A glutamate stood out beside the largely hydrophobic helical surface of the binding site on this target, a Crp/Fnr family transcriptional regulator from candidate-phyla bacteria. The binder was a 119-residue nanobody. All structures and outcomes described here were predicted by computation, and none was measured in an experiment.

Target sequence: MSAREVQSFLKHSPVFASLPAREIETLSAVVSEDSFRARDYVFMEGDPSLSLCIVKSGRVKIVRHSRAGKDVVLELLGPGELFGGVAVIEKRPYPASAQATEPSVILKLPADAVIGLSERYPTVIKEMALMIGRRLRAAHDSVKSLAVDPVEARLASTLIRLGEREGTRSRQGLTLPFHLTRQGLADMTGTTVETTIRVLSRWLKDGLILDEGGRLILTDLESLRALAQGEEA

Starting nanobody: EVQLVESGGGLVKPGGSLRLSCAASGFTISTRFMFWFRQAPGKEREFVSAITWSGSTVYADSVKGRFTISRDNAKNSLYLQMNSLRAEDTAVYYCVTVSGAGVVGGIYWGQGTLVTVSS

A model of the two together, with the target as the first chain:
Amino acid sequence: MSAREVQSFLKHSPVFASLPAREIETLSAVVSEDSFRARDYVFMEGDPSLSLCIVKSGRVKIVRHSRAGKDVVLELLGPGELFGGVAVIEKRPYPASAQATEPSVILKLPADAVIGLSERYPTVIKEMALMIGRRLRAAHDSVKSLAVDPVEARLASTLIRLGEREGTRSRQGLTLPFHLTRQGLADMTGTTVETTIRVLSRWLKDGLILDEGGRLILTDLESLRALAQGEEA
Amino acid sequence: EVQLVESGGGLVKPGGSLRLSCAASGFTISTRFMFWFRQAPGKEREFVSAITWSGSTVYADSVKGRFTISRDNAKNSLYLQMNSLRAEDTAVYYCVTVSGAGVVGGIYWGQGTLVTVSS
């Protein structure tokens, strides 16, 4: 990957966008790039926080491993999104695992470069705090959903959120991102792949969704929103 | 066990001042991002202010110049000095910390303290 490509990614990150051009050039010179297959871990809970990470391409889920052996998906991150930065700034081990859900390319910024930059430019810390604040609102709403919603309601809520955030509108409805697997959805909603398949199959038969070439299309958003709120459609 | 206990809320007239406190236990405050959030009646929780382990501070535009976040590392406590209070500052104020890479898995919220700004 060229230095210009790295600089472009950094300039479009809110955390780094306001830095002087020479600082972006210096930072881009120490960025490394790693590729991951689906299901590969970028880092594990408890690992030393050696890098702030940015998704260049692909998708990463942030997971916490439960003692019952069931993983809880906390966030799903796409291109341009940062992760691991709070642990780096706080000089603490990663508090959750990061796992690629599809073939992914991750940019890694060395911890000492990020820490040094944050000490010279308070805007780095300011923008990270604002990013964390926005994510805390979204995460709080997601945690509430897990605590009170049935599995079907959680699945509907998750699909709507993904579709509104990353989907493409068409005549048929809202098309979800490519490579969203049944196992991935099960992990995100805290249920089994078997239950996820059963619910999706029923929604396909009922015309709430379509499956076109491996992509899910939300065709009846009104019914799906009712399910997400705990009402039957 | 991480605990955050807010105090110092109450009823105050517009233009008045209050100082909120948050006693932290189960971790060392000086090693974490610490936040104040608030939730007004009928609204979603919103960011108010943050302070890092290095002492860097951030404020929401709506409170900048009126509110000051600070901490006392010896008392393991976080503070929010609120001056020139307005009716729209009425809310439950929450002390918050996070740990690390993922946002959701390490979020700790206090129970909140109510601030009412009314004539």
């Amino acid at each position: 990957m060229s230095a210009r490509e790295v600089q472009s990614f950094l300039k479009h990150s809110p955390v780094f966008a306001s830095l002087p051009a020479r600082e972006i050039e210096t930072l881009s010179a120490v960025v490394s790039e790693d590729s991951f297959r689906a299901r590969d871990y970028v880092f594990m809970e408890g690992d030393p926080s050696l890098s702030l990470c940015i998704v260049k391409s692909g998708r990463v889920k942030i997971v916490r491993h439960s003692r019952a052996g069931k993983d809880v998906v906390l966030e799903l991150l796409g291109p341009g999104e940062l992760f691991g930065g709070v642990a780096v700034i706080e000089k603490r081990p990663y508090p959750a695992s990061a796992q690629a859900t599809e073939p992914s390319v991750i940019l890694k910024l060395p911890a000492d470069a990020v820490i040094g930059l944050s000490e010279r430019y308070p805007t780095v810390i300011k923008e990270m705090a604002l990013m964390i604040g926005r994510r805390l609102r979204a995460a709080h709403d997601s945690v509430k959903s897990l605590a009170v919603d049935p599995v079907e309601a959680r699945l509907a809520s998750t699909l709507i959120r993904l579709g509104e955030r990353e989907g493409t509108r068409s005549r048929q409805g809202l098309t979800l991102p490519f490579h969203l697997t049944r196992q991935g959805l099960a992990d995100m909603t805290g249920t089994t792949v078997e239950t996820t398949i059963r619910v999706l199959s029923r929604w396909l038969k009922d015309g709430l969704i379509l499956d076109e070439g491996g992509r899910l299309i939300l065709t009846d958003l009104e019914s799906l929103r009712a399910l997400a709120q705990g009402e039957e459609a | 066990e991480v605990q955050l206990v807010e105090s110092g809320g109450g009823l105050v007239k517009p233009g008045g001042s209050l100082r909120l406190s948050c006693a932290a236990s189960g971790f060392t405050i000086s090693t974490r991002f610490m936040f104040w959030f608030r939730q007004a009646p009928g609204k979603e929780r919103e960011f108010v202010s943050a302070i890092t382990w290095s002492g860097s501070t951030v404020y929401a535009d709506s409170v900048k110049g009126r509110f000051t976040i600070s901490r006392d590392n010896a008392k393991n406590s976080l503070y929010l000095q609120m001056n020139s209070l307005r009716a729209e500052d009425t809310a439950v104020y929450y002390c918050v910390t996070v740990s690390g890479a993922g946002v959701v898995g390490g979020i700790y919220w206090g129970q909140g303290t109510l601030v009412t700004v009314s004539s």

Numbering is sequential along each chain, not by an antibody scheme. The glutamate, target Glu90, initially lay against binder Phe33 and Trp53. Binder Phe35, Phe37 and Phe47 covered the target helix around Ala129 to Leu136, while CDR3 reached toward target Arg64 and Glu75. Each candidate was built on, and compared with, the best design so far, called the template.

## Candidate 1: positions 33 and 99

Together, p.Phe33Asn in CDR1 and p.Ser99Thr in CDR3 were predicted to destabilize the complex. Phe33 had rested against target Val86, Glu90, Ile125 and Ile132, whereas Ser99 had only grazed the target. The variant could not be placed reliably. Loss of the aromatic ring was the likelier cause, though neither substitution was isolated, and both were dropped.

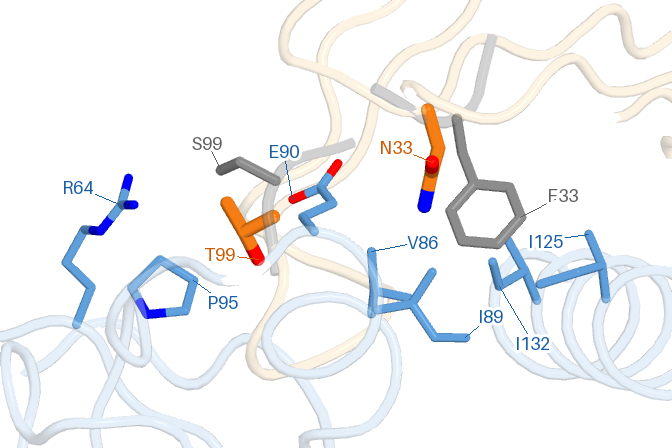
The substitutions p.Phe33Asn and p.Ser99Thr near target Val86, Glu90, Pro95 and Ile132, with old side chains gray, new ones orange and target residues blue. In every panel, a dashed line is a polar contact in that particular model; the discussion ignores those that don't recur across predictions.

## Candidate 2: position 100

With p.Gly100Arg in CDR3, the nanobody was expected to be a weaker binder. The glycine had lightly touched target Val86, Ala87, Glu90 and Pro95, and no dependable binding geometry emerged for arginine. A long side chain may have lacked room, or the loop may have needed glycine's flexibility. The template stood.

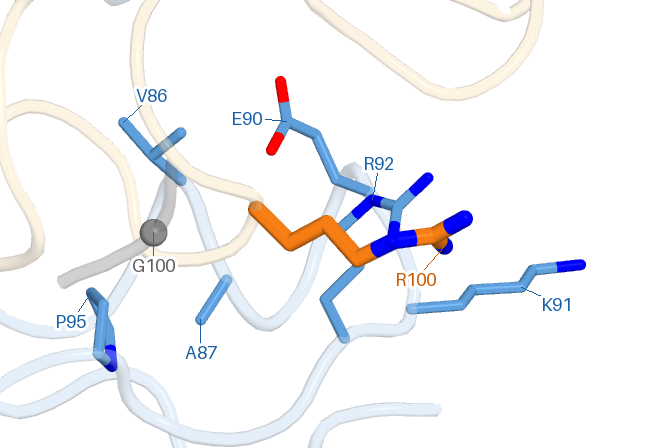
The p.Gly100Arg variant laid onto the template's pose, near target Val86, Ala87, Glu90 and Pro95.

## Candidate 3: positions 53 and 99

The pairing of p.Trp53Gln in CDR2 with p.Ser99Glu in CDR3 was computed to be favorable. Unlike the serine, Glu99 formed a salt bridge with target Arg64 and a backbone hydrogen bond with target Arg92. Gln53 merely brushed target Ile89, where tryptophan had covered Ile89 and Glu90, and binder Phe33 left target Ile125. The new charge pair plausibly outweighed the lost packing, but the two effects were not separated. Both substitutions entered the template.

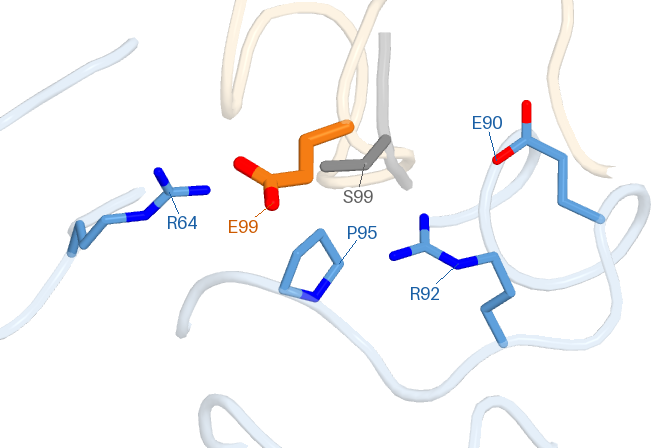
The substitution p.Ser99Glu with target Arg64, Glu90, Arg92 and Pro95.

## Candidate 4: position 32

The candidate carrying p.Arg32Ser in CDR1 was predicted to bind more weakly. Serine removed a positive charge close to target Arg92, and binder Thr31 gained a backbone hydrogen bond to that residue. However, Ser32 itself made little contact, and binder Phe33 lost its packing against target Glu90. Arginine may have supported the loop's fit despite the repulsion, and it stayed.

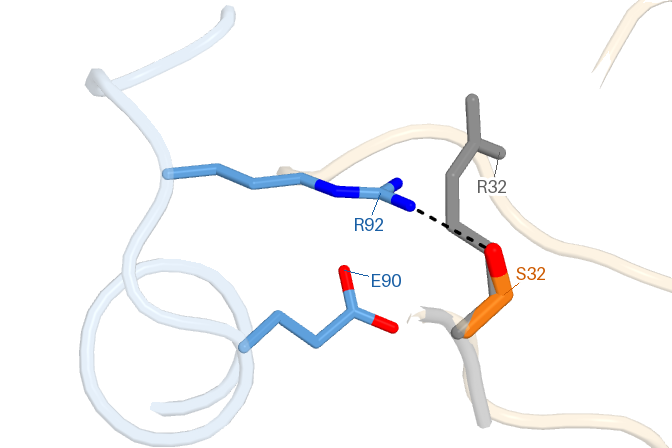
The substitution p.Arg32Ser beside target Glu90 and Arg92.

## Candidate 5: positions 52 and 103

Combining p.Thr52Asn in CDR2 with p.Val103Asn in CDR3 was computed to be unfavorable. Either residue at position 52 lay against target Ile125. Val103 had contacted target Glu75, Met131, Ile132 and Arg135; asparagine kept Glu75 and exchanged the rest for Phe83. Hydrophobic contact with the helix was lost, but the cost could not be assigned to either substitution. The pair was not retained.

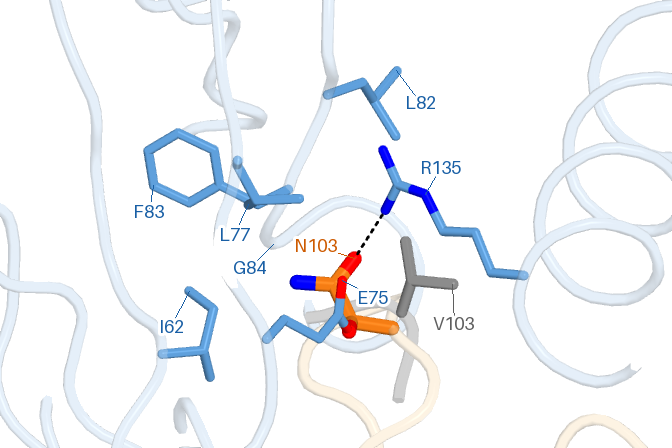
The substitution p.Val103Asn among target Glu75, Leu77, Phe83 and Arg135.

## Candidate 6: position 103

On its own, p.Val103Asn was computed to be roughly neutral. Asn103 kept no lasting hold on the target, and binder Phe33, Arg45 and Val98 lost contacts. Meanwhile, binder Phe47, Gln53 and Val58 picked up target Ala129, Glu90 and Ile125, respectively, which perhaps compensated. Losing valine was therefore not enough to explain the previous result. The template was unchanged.

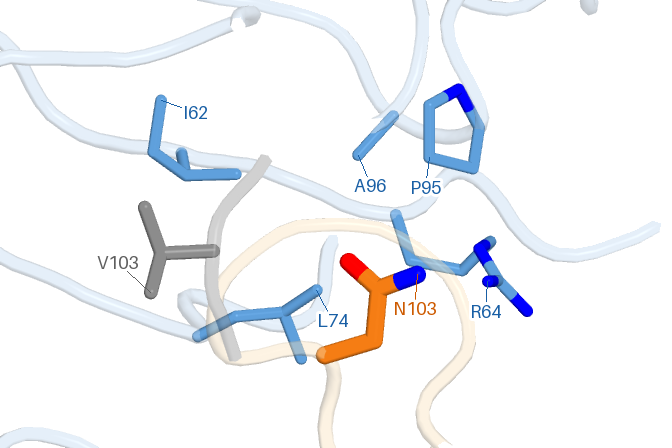
The substitution p.Val103Asn, with the old binder laid onto the new pose, near target Arg64, Leu74 and Pro95.

## Candidate 7: position 31

Predicted binding stayed about the same with p.Thr31Ser in CDR1. Threonine had skimmed target Glu90, and serine made similarly faint contact with Glu90 and Arg92. A methyl group at this edge of the interface apparently mattered little, and Thr31 remained.

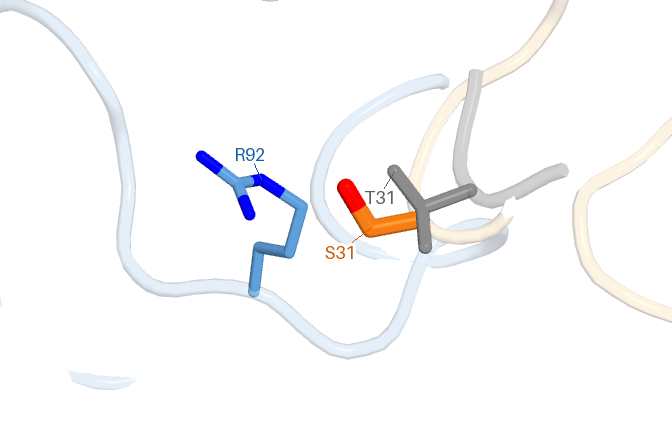
The substitution p.Thr31Ser next to target Arg92.

## Candidate 8: positions 31 and 96

Introducing p.Thr31Glu in CDR1 and p.Val96Phe in CDR3 was predicted to destabilize the complex severely. The original residues had made slight contact with target Glu90 and Leu136, respectively, and the variant's placement was uncertain. Glutamate may have repelled target Glu90, or phenylalanine may have crowded the base of CDR3. Neither explanation was tested separately, and both substitutions were discarded.

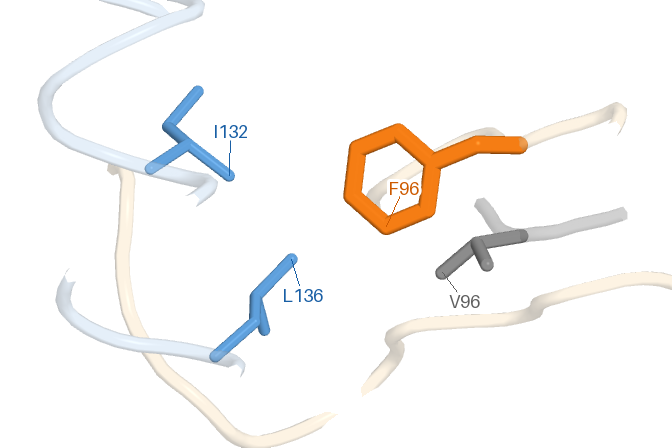
The substitution p.Val96Phe near target Ile132 and Leu136.

## Candidate 9: positions 56 and 103

A nanobody with p.Ser56Ile in CDR2 and p.Val103Asn in CDR3 was expected to be a stronger binder. Ser56 had lacked a stable partner, whereas isoleucine reached target Glu119 and Ile125. Asn103 traded valine's contacts for target Leu74, and binder Phe47, Gln53 and Val58 made the same gains as in candidate 6. Because p.Val103Asn alone had been neutral, the added hydrophobic surface of Ile56 probably supplied the benefit. Both were carried forward.

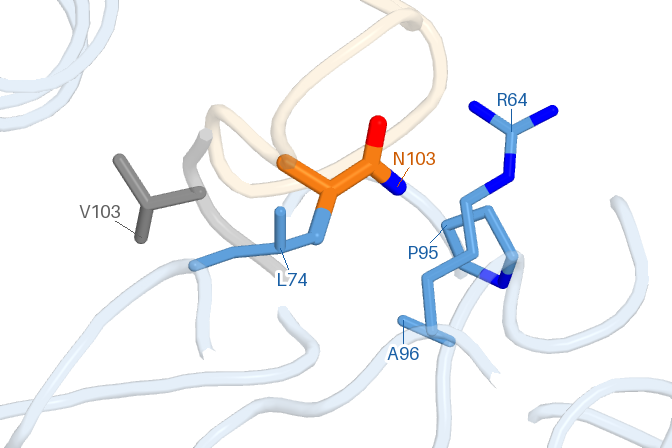
The substitution p.Val103Asn near target Arg64, Leu74 and Pro95, with the old binder superposed on the new pose.

## Candidate 10: position 52

Applied to this template, p.Thr52Asn was predicted to stabilize the complex. Threonine had touched target Ile89 and Ile125, and asparagine kept only Ile125. The gains lay nearby, where binder Ile56 added target Pro122 and Lys126, and binder Val58 moved from target Ile125 to Leu130. Binder Phe47 lost target Ala129, and binder Asp61 lost a salt bridge with target Lys126.

Asn52 joined the template. Since it had been part of an unfavorable pair when position 56 was serine, its value may have lain in helping Ile56 settle against the target.

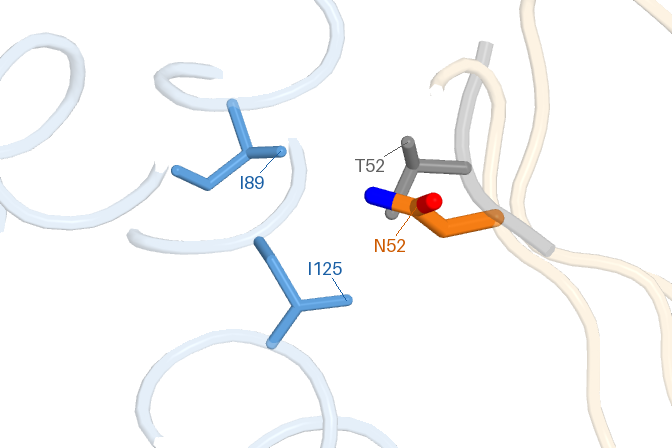
The substitution p.Thr52Asn with target Ile89 and Ile125.

## Candidate 11: position 56

The CDR2 substitution p.Ile56Leu was computed to be strongly unfavorable. Isoleucine had spanned target Pro122, Ile125 and Lys126, but leucine reached only Pro122. Binder Val58 slipped from target Leu130 back to Ile125, and binder Val98 and Asn103 lost target Leu136 and Arg135, respectively. As the two side chains are isomers, branching close to the backbone seemed to matter more than hydrophobicity alone. Ile56 was kept.

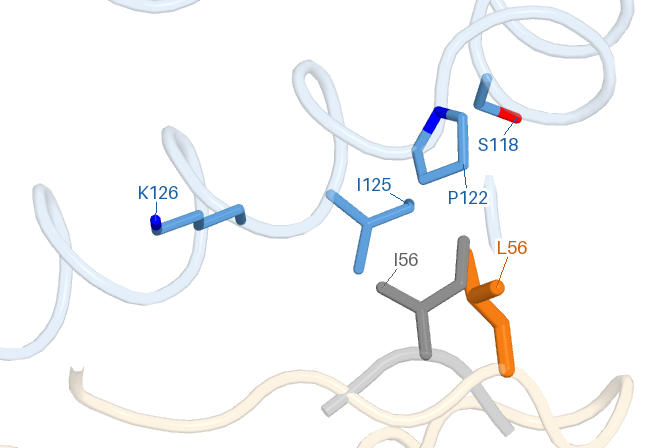
The substitution p.Ile56Leu facing target Ser118, Pro122, Ile125 and Lys126.

## Candidate 12: position 107

After p.Ile107Ala in CDR3, the nanobody was predicted to bind more tightly. Isoleucine had leaned on target Leu136, which alanine hardly reached, but binder framework residue Trp109 now packed against that leucine. Binder Val104 lost its packing with target Glu75. The smaller side chain probably let the tryptophan ring approach, and this candidate became the template.

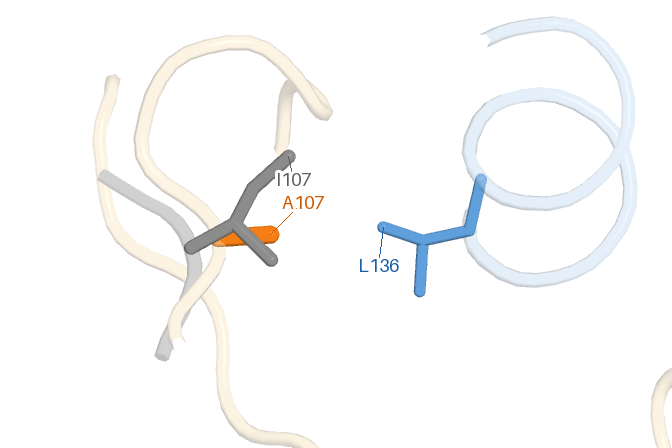
The substitution p.Ile107Ala beside target Leu136.

## Candidate 13: positions 53 and 103

Joining p.Gln53Trp in CDR2 to p.Asn103Pro in CDR3 was expected to give a weaker binder. Tryptophan still covered target Ile89 and Glu90 but lacked glutamine's hydrogen bond to the Ile89 backbone, and binder Phe33 also lost contact with that isoleucine. Proline sat more closely against target Glu75, Leu77 and Arg135 than asparagine had. Either the missing hydrogen bond or a stiffened CDR3 could have been responsible, and neither substitution was adopted.

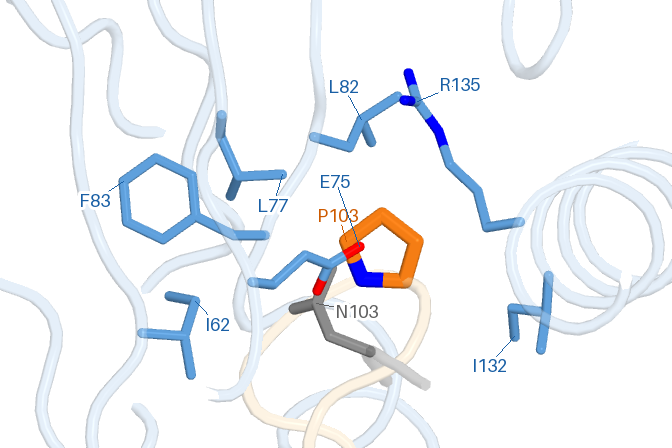
The substitution p.Asn103Pro among target Glu75, Leu77, Phe83 and Arg135.

## Candidate 14: position 103

The reversion p.Asn103Val left predicted binding essentially unchanged. Asparagine had only brushed target Glu75, Leu77, Phe83 and Arg135. Valine made a backbone hydrogen bond to target Glu75 and packed against Ile132 and Arg135, while binder Val104 regained packing with Glu75. The contacts did not explain why no benefit followed. Asn103 stayed.

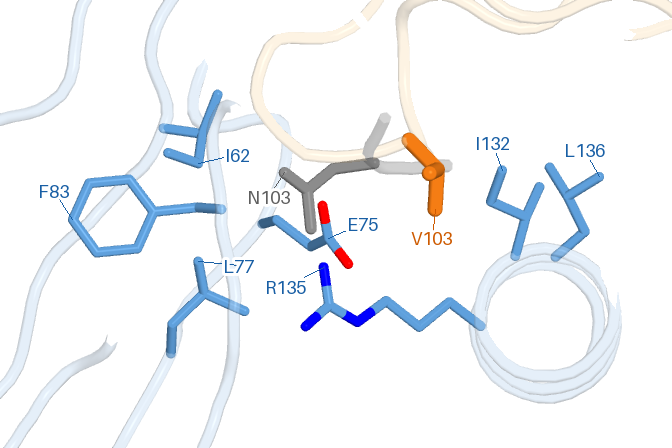
The substitution p.Asn103Val near target Glu75, Ile132, Arg135 and Leu136.

## The resulting design

Candidate 12 was the best overall, carrying p.Thr52Asn, p.Trp53Gln, p.Ser56Ile, p.Ser99Glu, p.Val103Asn and p.Ile107Ala. It was predicted to bind far more tightly than the starting nanobody, and its interface was modelled with confidence.

Final nanobody: EVQLVESGGGLVKPGGSLRLSCAASGFTISTRFMFWFRQAPGKEREFVSAINQSGITVYADSVKGRFTISRDNAKNSLYLQMNSLRAEDTAVYYCVTVEGAGNVGGAYWGQGTLVTVSS

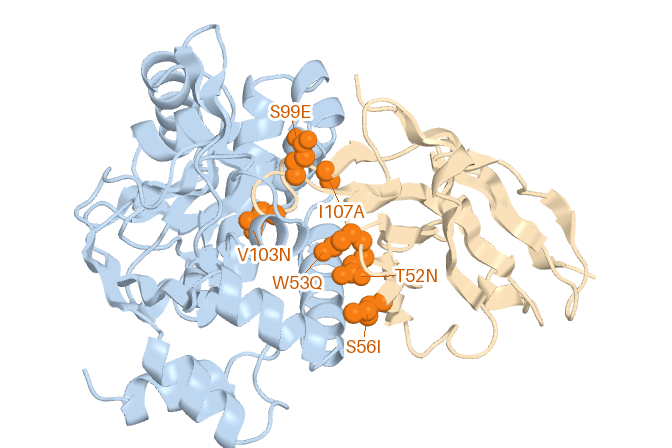
The whole final complex, with the target pale blue, the binder pale orange and side chains that differ from the start as orange spheres.

The predictions favored broad hydrophobic cover of the target helix from Ile125 to Leu136, supplied by binder Phe33, Phe35, Phe37, Phe47, Val58 and Val98. A small residue at binder position 107 appeared to let Trp109 join them. In CDR2, they favored isoleucine at 56 against target Pro122, Ile125 and Lys126, accompanied by asparagine at 52. Polar contacts bordered this core, with binder Glu99 pairing with target Arg64 and binder Gln53 bonding to the backbone of target Ile89, although those two were only introduced together.

Binder position 103 accepted valine or asparagine, and position 31 threonine or serine. The predictions argued against leucine at 56, arginine at 100 and serine at 32. On the less direct evidence of paired substitutions, they also favored keeping the aromatic ring at 33 and avoiding Glu31 with Phe96, or Trp53 with Pro103.